Nanobody variants against a bacterial DUF5666 domain-containing protein

Target, a bacterial DUF5666 domain-containing protein: MVTMLATVVQSWNTTQVLVTDNSNGQEVLVNTSFNTGNLSAGDQVRIVYDGIMTASIPPQISAQSICVQRLY

Starting nanobody, numbered sequentially along its chain: EVQLLESGGGEVQPGGSLRLSCAASGFTVSTNYMSWYRQAPGKQREWVSVILFGGITLYAESVKGRFTISRDNAKNTLYLQMSSLRAEDTAVYYCAKTDILSPTSLKTYWGQGTLVTVKP

Here is the predicted structure of the unmutated complex.
């Protein structure tokens, strides 16, 4: 399992969210089989996935989990 | 028509500062996903910084604390304030606009670039 730290760019629905990978600025479409809840633009998230990223634009991943993180 | 015109590049000594500008036309900077990239000689273009719709900023680790992305909505202009410049910051710097058209469709527009050279 691989962890991505990312920032939410746009949530289309409860199973599709576009994020920016904080490490390299790569836009990534995150797909889930579960309801992500109400993610908002600017949320810092930690995403766990199997390390598989498609060759599309944007690249896509299937998330195992997404957790919102807060910075103080 | 979307146009991005970078300016403000030049030669600077290590430790120096420069402010890059990206004058935009054909769209409104404040409602768009705007980025800075750079390309050093012989290397692939690399991400430097982004400013998101709500004003949240992100930076590559190599520039964090030294570079600041900002925008002036009245002038429709994106900025990159660079300080504590190092030789490894030498590159052509590009302004970029990314259109988010659908969950599976992005389009990126690029400026022509402005050269920054850090020399002793």

Every structure and binding outcome described here was predicted by computation, and none was measured.

The first variant combined I56L and Y59F in CDR2 and came out about level with the starting design in the prediction. The binder's Ile56 had rested against target Gly42, whereas leucine only grazed Thr7, Gly42 and Gln44. At binder position 59, a faint touch on target Asn22 disappeared. Neither contact seemed to matter much, and the starting design remained the running best.

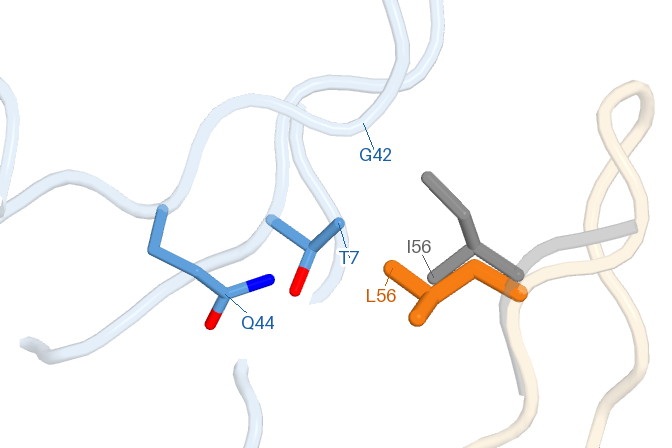
I56L beside target Thr7, Gly42 and Gln44, with the old side chain in gray, the new one in orange and target residues in blue. Here and below, any dashes link polar atoms that lie close in one sampled model; the text counts only contacts that most of the models share.

Y33N in CDR1, together with S102W in CDR3, came out far behind in the prediction. The binder's Tyr33 had lain against target Val9 and Glu27 and hydrogen-bonded to Thr20 and Glu27, while its Ser102 had just brushed target Trp12. The variant could not be placed reliably on the target. Asparagine was probably too short to replace the tyrosine, though the bulky tryptophan may also have interfered.

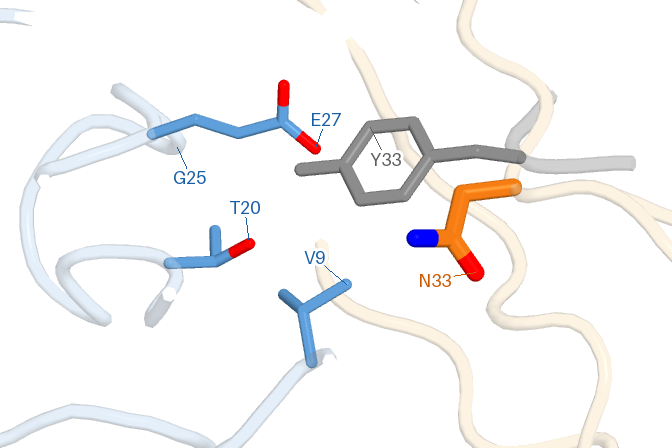
Y33N with target Val9, Thr20, Gly25 and Glu27.

With L52I in CDR2, the design came out ahead in the prediction and became the running best. Both side chains packed against target Thr7. Isoleucine branches closer to the backbone and may have sat better there, but the contacts did not explain the gain.

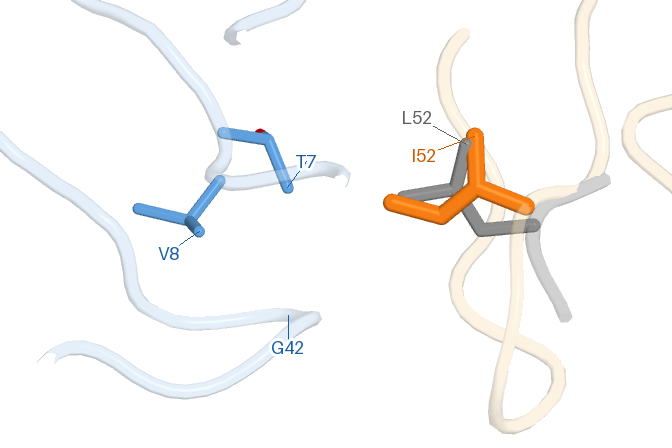
L52I near target Thr7, Val8 and Gly42.

The neighboring mutation F53H fell behind in the prediction. The binder's Phe53 had covered target Val9, which the smaller, more polar histidine hardly reached, and its Ile52 also came away from target Thr7. Reduced nonpolar contact was a plausible cost, at least with the rest of CDR2 as it then stood.

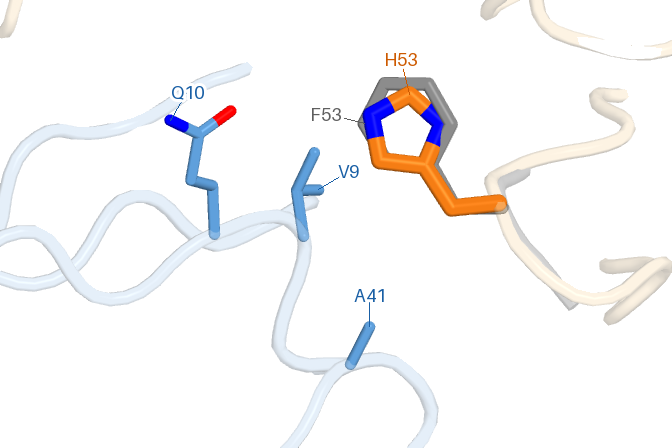
F53H with target Val9, Gln10 and Ala41.

L106Y in CDR3 landed far behind the running best in the prediction. The binder's Leu106 had fitted against target Glu27 and Pro58, and with tyrosine no dependable binding arrangement emerged. The space probably suited a compact aliphatic group better than a long, rigid ring.

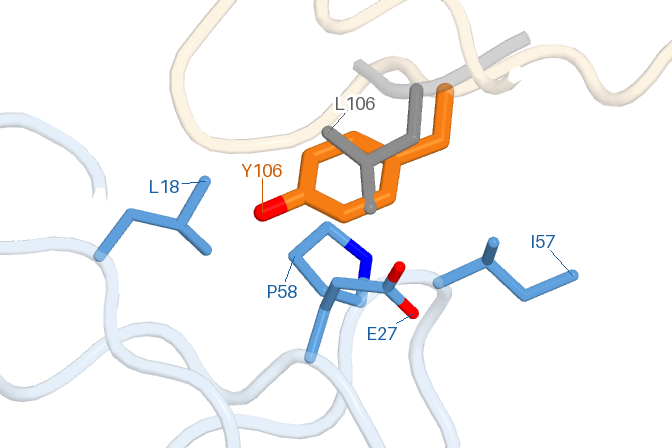
L106Y among target Leu18, Glu27, Ile57 and Pro58.

The prediction put Y33R far behind. Arginine kept the hydrogen bond to target Thr20, packed against Thr20 and Glu27, and added a salt bridge to Glu27 and a hydrogen bond to the Gly25 backbone. However, it gave up tyrosine's packing on target Val9. Elsewhere, binder Phe53 gained contact with target Ala41, and binder Ile52 left target Thr7. The extra polar bonds apparently could not replace the fit of the phenol ring.

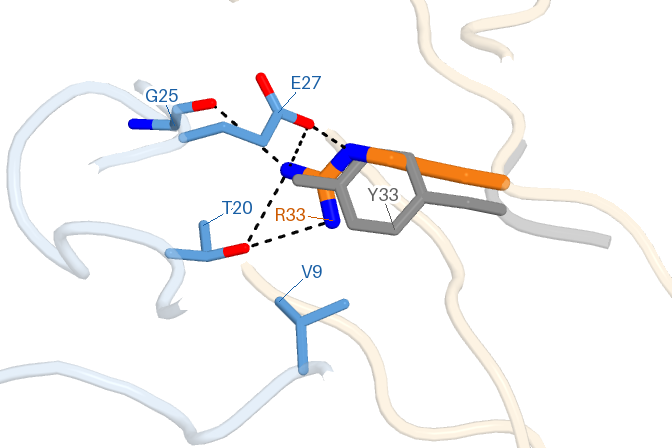
Y33R with target Val9, Thr20, Gly25 and Glu27.

A variant pairing F53H with I56T came out ahead in the prediction, and both mutations were carried forward. The binder's His53 lightly touched target Val9 and Ala41, and its Ile52 again lost target Thr7. Threonine at 56 skimmed target Thr7, Gly42 and Gln44, as isoleucine had in the running best. Since F53H alone had fallen behind, I56T made the difference in this pairing. A small polar residue may have suited that polar patch, although the contacts showed no clear cause.

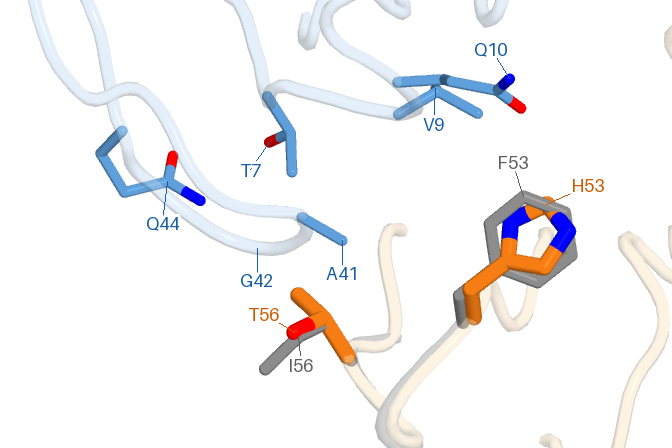
I56T and F53H with target Thr7, Val9, Gln10, Ala41, Gly42 and Gln44.

T56Q with P103F finished far behind in the prediction. In CDR3, Pro103 had nestled against target Trp12, Gln16 and Leu29, whereas binder Thr56 had made only glancing contacts. No trustworthy complex was obtained. Phenylalanine could have crowded the site and removed proline's restraint on the loop, but its effect could not be separated from the glutamine's.

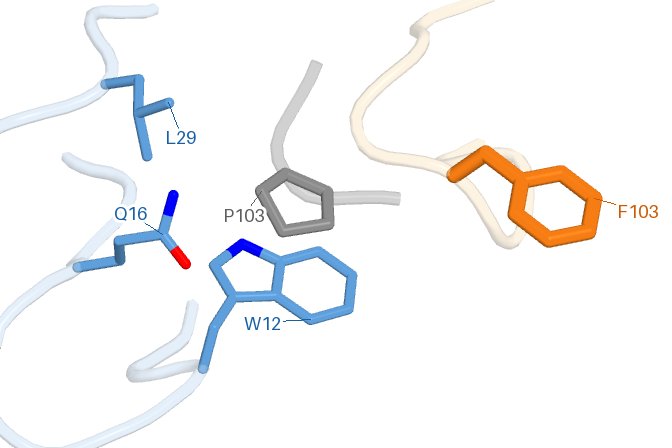
P103F laid onto the earlier design's pose, with target Trp12, Gln16 and Leu29.

T108K in CDR3 moved ahead in the prediction and joined the running best. Threonine had made no consistent contact with the target, while lysine formed a salt bridge with target Glu27. Its length and positive charge probably let it engage that carboxylate without disturbing binder Tyr33.

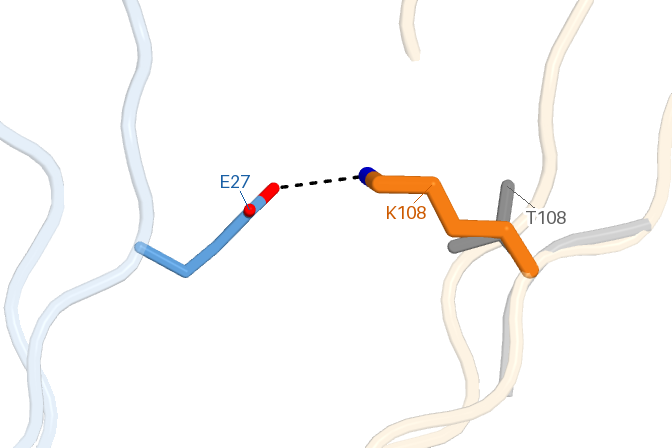
T108K and target Glu27.

Together, Y33K and T104L came out far behind in the prediction. Lysine at 33 still packed against target Val9 and Glu27 and formed a salt bridge with the latter, but tyrosine's hydrogen bond to target Thr20 was gone. Leucine at 104, like threonine, only skirted target Leu29, Ile57, Pro58 and Gln60. The contact changes pointed toward position 33, though neither mutation was tried alone.

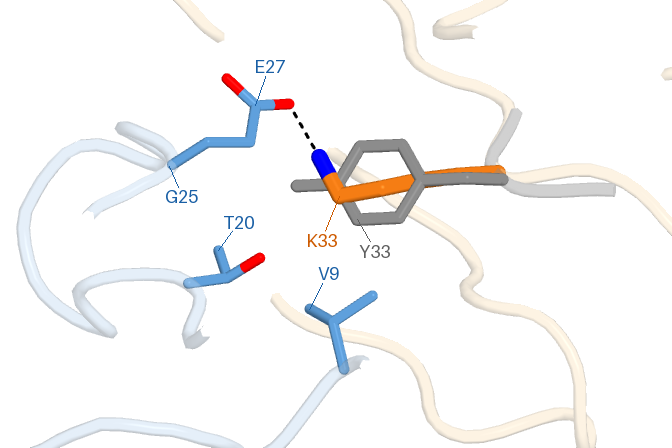
Y33K with target Val9, Thr20, Gly25 and Glu27.

G54T in CDR2 and I100L in CDR3 took the design ahead in the prediction, and both were kept. Threonine brushed target Ala41 and Gly42, where glycine had made no lasting contact, and binder Ile52 now settled against Ala41. Leucine at 100 packed against target Trp12 and Leu18, as isoleucine had. The gain could have come from a reseated CDR2, a better hydrophobic fit in CDR3, or both.

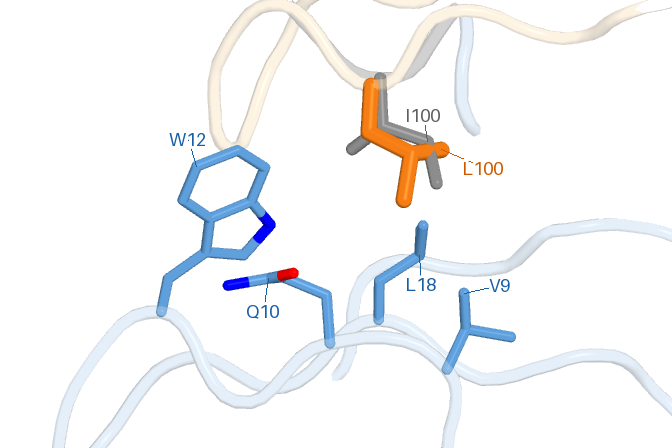
I100L with target Val9, Gln10, Trp12 and Leu18.

L100G left the design far behind in the prediction. Glycine removed the side chain that had covered target Trp12 and Leu18, and the binder's placement became uncertain. Lost hydrophobic packing was the likely cause, perhaps compounded by a floppier loop.

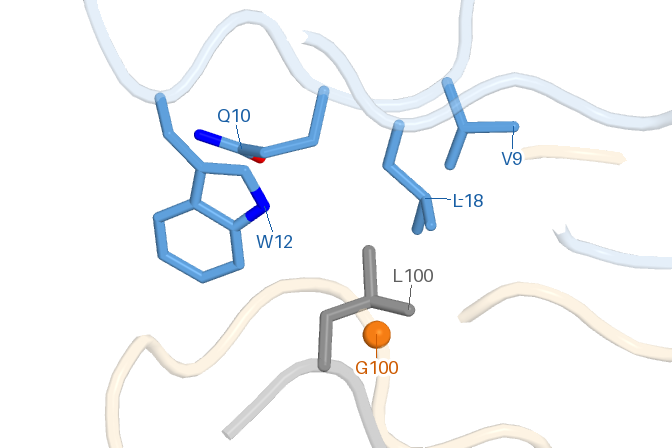
L100G laid onto the earlier design's pose, with target Val9, Gln10, Trp12 and Leu18.

The variant carrying Y33H and T104W trailed far behind in the prediction. Histidine preserved the packing on target Val9 and a hydrogen bond to Glu27, but lost the packing on Glu27 and the bond to Thr20. Tryptophan at 104 added only a faint touch on target Gln16, and binder Ile52 slipped off target Ala41. Histidine may have been too short to do all of tyrosine's work, though the tryptophan could have contributed.

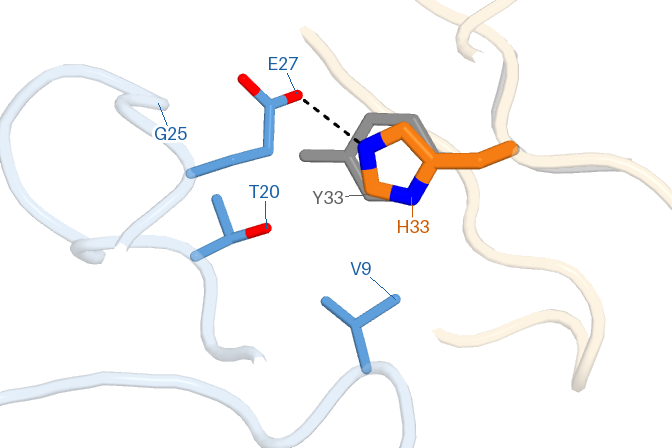
Y33H with target Val9, Thr20, Gly25 and Glu27.

In the prediction, L100S came out far behind the running best. Where leucine had met target Trp12 and Leu18, serine held no stable contact, and binder Ile52 lost target Ala41. Like the glycine result, this suggested that the patch needed a sizeable nonpolar partner.

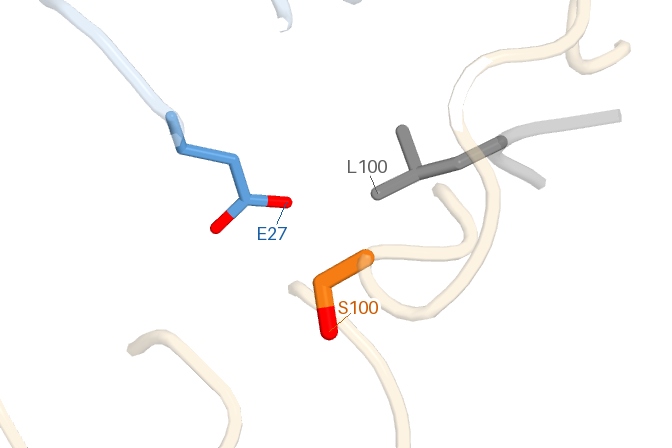
L100S with target Glu27, the old binder laid onto the new pose.

S105T in CDR3 ended roughly even with the running best in the prediction and was not kept. Serine and threonine both barely reached target Ile57 and Pro58, so the extra methyl group seemed to have little to do.

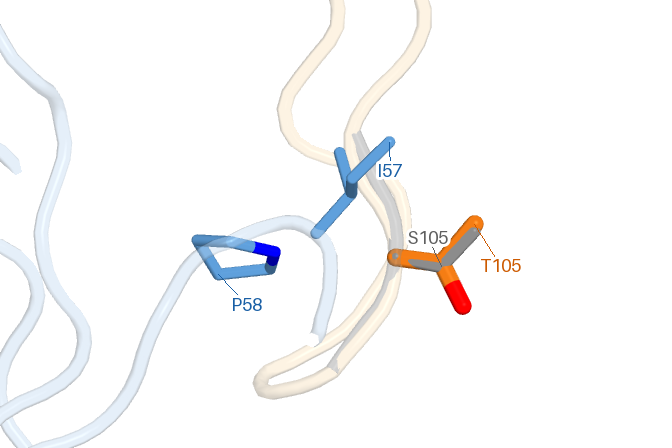
S105T beside target Ile57 and Pro58.

With L58Y in CDR2, the design dropped far behind in the prediction. The binder's Leu58 had sat against target Thr20 and Asn22, and the tyrosine variant found no convincing position on the target. As at 106, the ring was probably too large for a space that accommodated leucine.

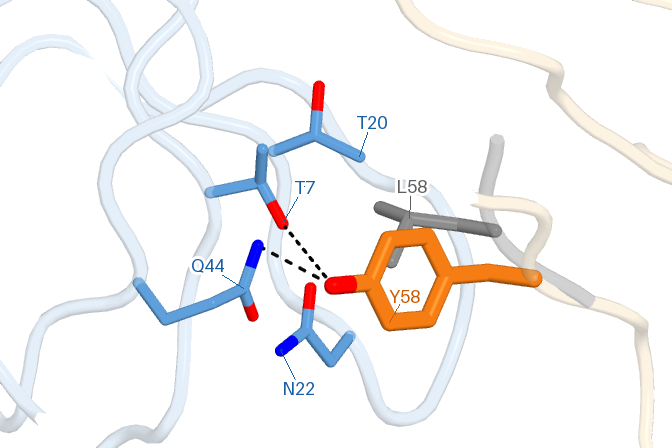
L58Y with target Thr7, Thr20, Asn22 and Gln44.

Y33R, now made in the updated running best, again came out far behind in the prediction. Arginine hydrogen-bonded to target Thr20 and the Gly25 backbone and paired with Glu27, but once more lacked the Val9 packing. Binder Leu100 gained contact with target Gln10, while binder Ile52 lost target Ala41. The same outcome in two backgrounds argued for a preference for tyrosine over a flexible cation.

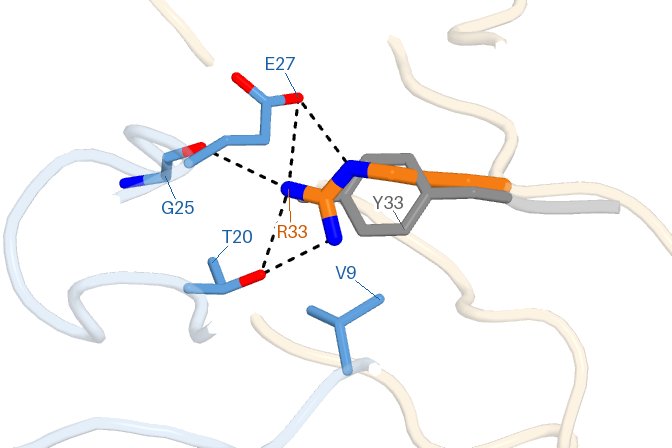
Y33R among target Val9, Thr20, Gly25 and Glu27.

The CDR3 mutations T98R and S105F together fell far behind in the prediction. The binder's Thr98 had lightly touched target Glu27, and its Ser105 had grazed target Ile57 and Pro58. The modelled complex was too uncertain to interpret, and either large replacement might have crowded the interface or reshaped the loop.

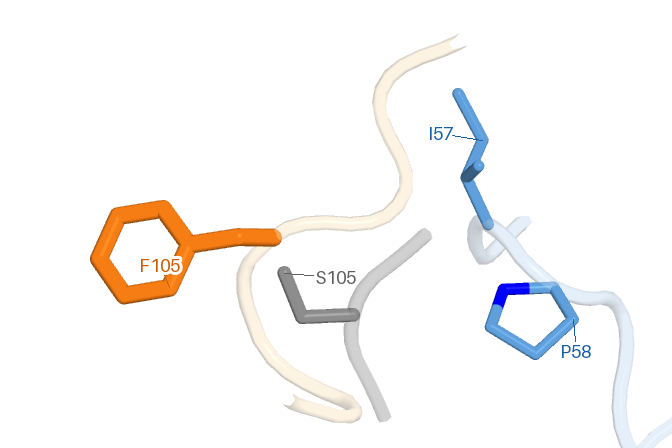
S105F laid onto the earlier design's pose, with target Ile57 and Pro58.

The best design overall carried L52I, F53H, G54T, I56T, I100L and T108K. It came out far ahead of the starting design in the prediction, with a confidently modelled interface.

Its sequence: EVQLLESGGGEVQPGGSLRLSCAASGFTVSTNYMSWYRQAPGKQREWVSVIIHTGTTLYAESVKGRFTISRDNAKNTLYLQMSSLRAEDTAVYYCAKTDLLSPTSLKKYWGQGTLVTVKP

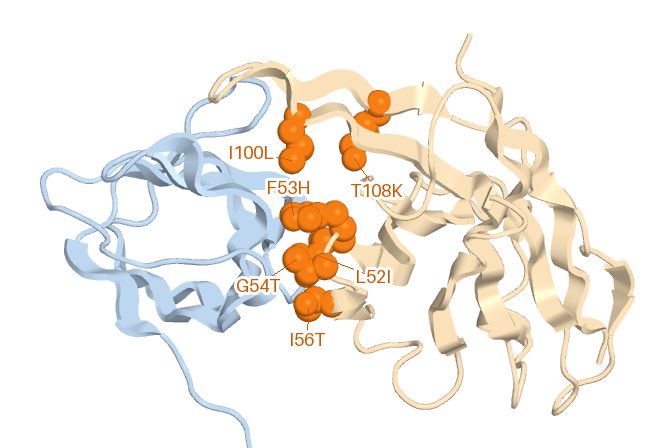
The final complex, with the target in pale blue, the binder in pale orange and side chains that differ from the start as orange spheres.

Against this target, the predictions favored a tyrosine at binder position 33, combining packing on target Val9 and Glu27 with hydrogen bonds to Thr20 and Glu27. Around it they favored compact nonpolar binder residues: Leu100 on target Trp12 and Leu18, Pro103 on target Trp12, Gln16 and Leu29, Leu106 on target Glu27 and Pro58, Leu58 on target Thr20 and Asn22, and Ile52 on target Ala41. Framework Trp47, never varied, lay against target Asn24 and Gly25. A positive charge for target Glu27 was favored as lysine at binder position 108, and threonine suited position 56 alongside His53. The predictions argued against replacing the binder's Tyr33, shrinking its Leu100, or putting tyrosine at 58 or 106. Bulky residues at 98 and 102 through 105 also looked risky, although they were only tried alongside other mutations.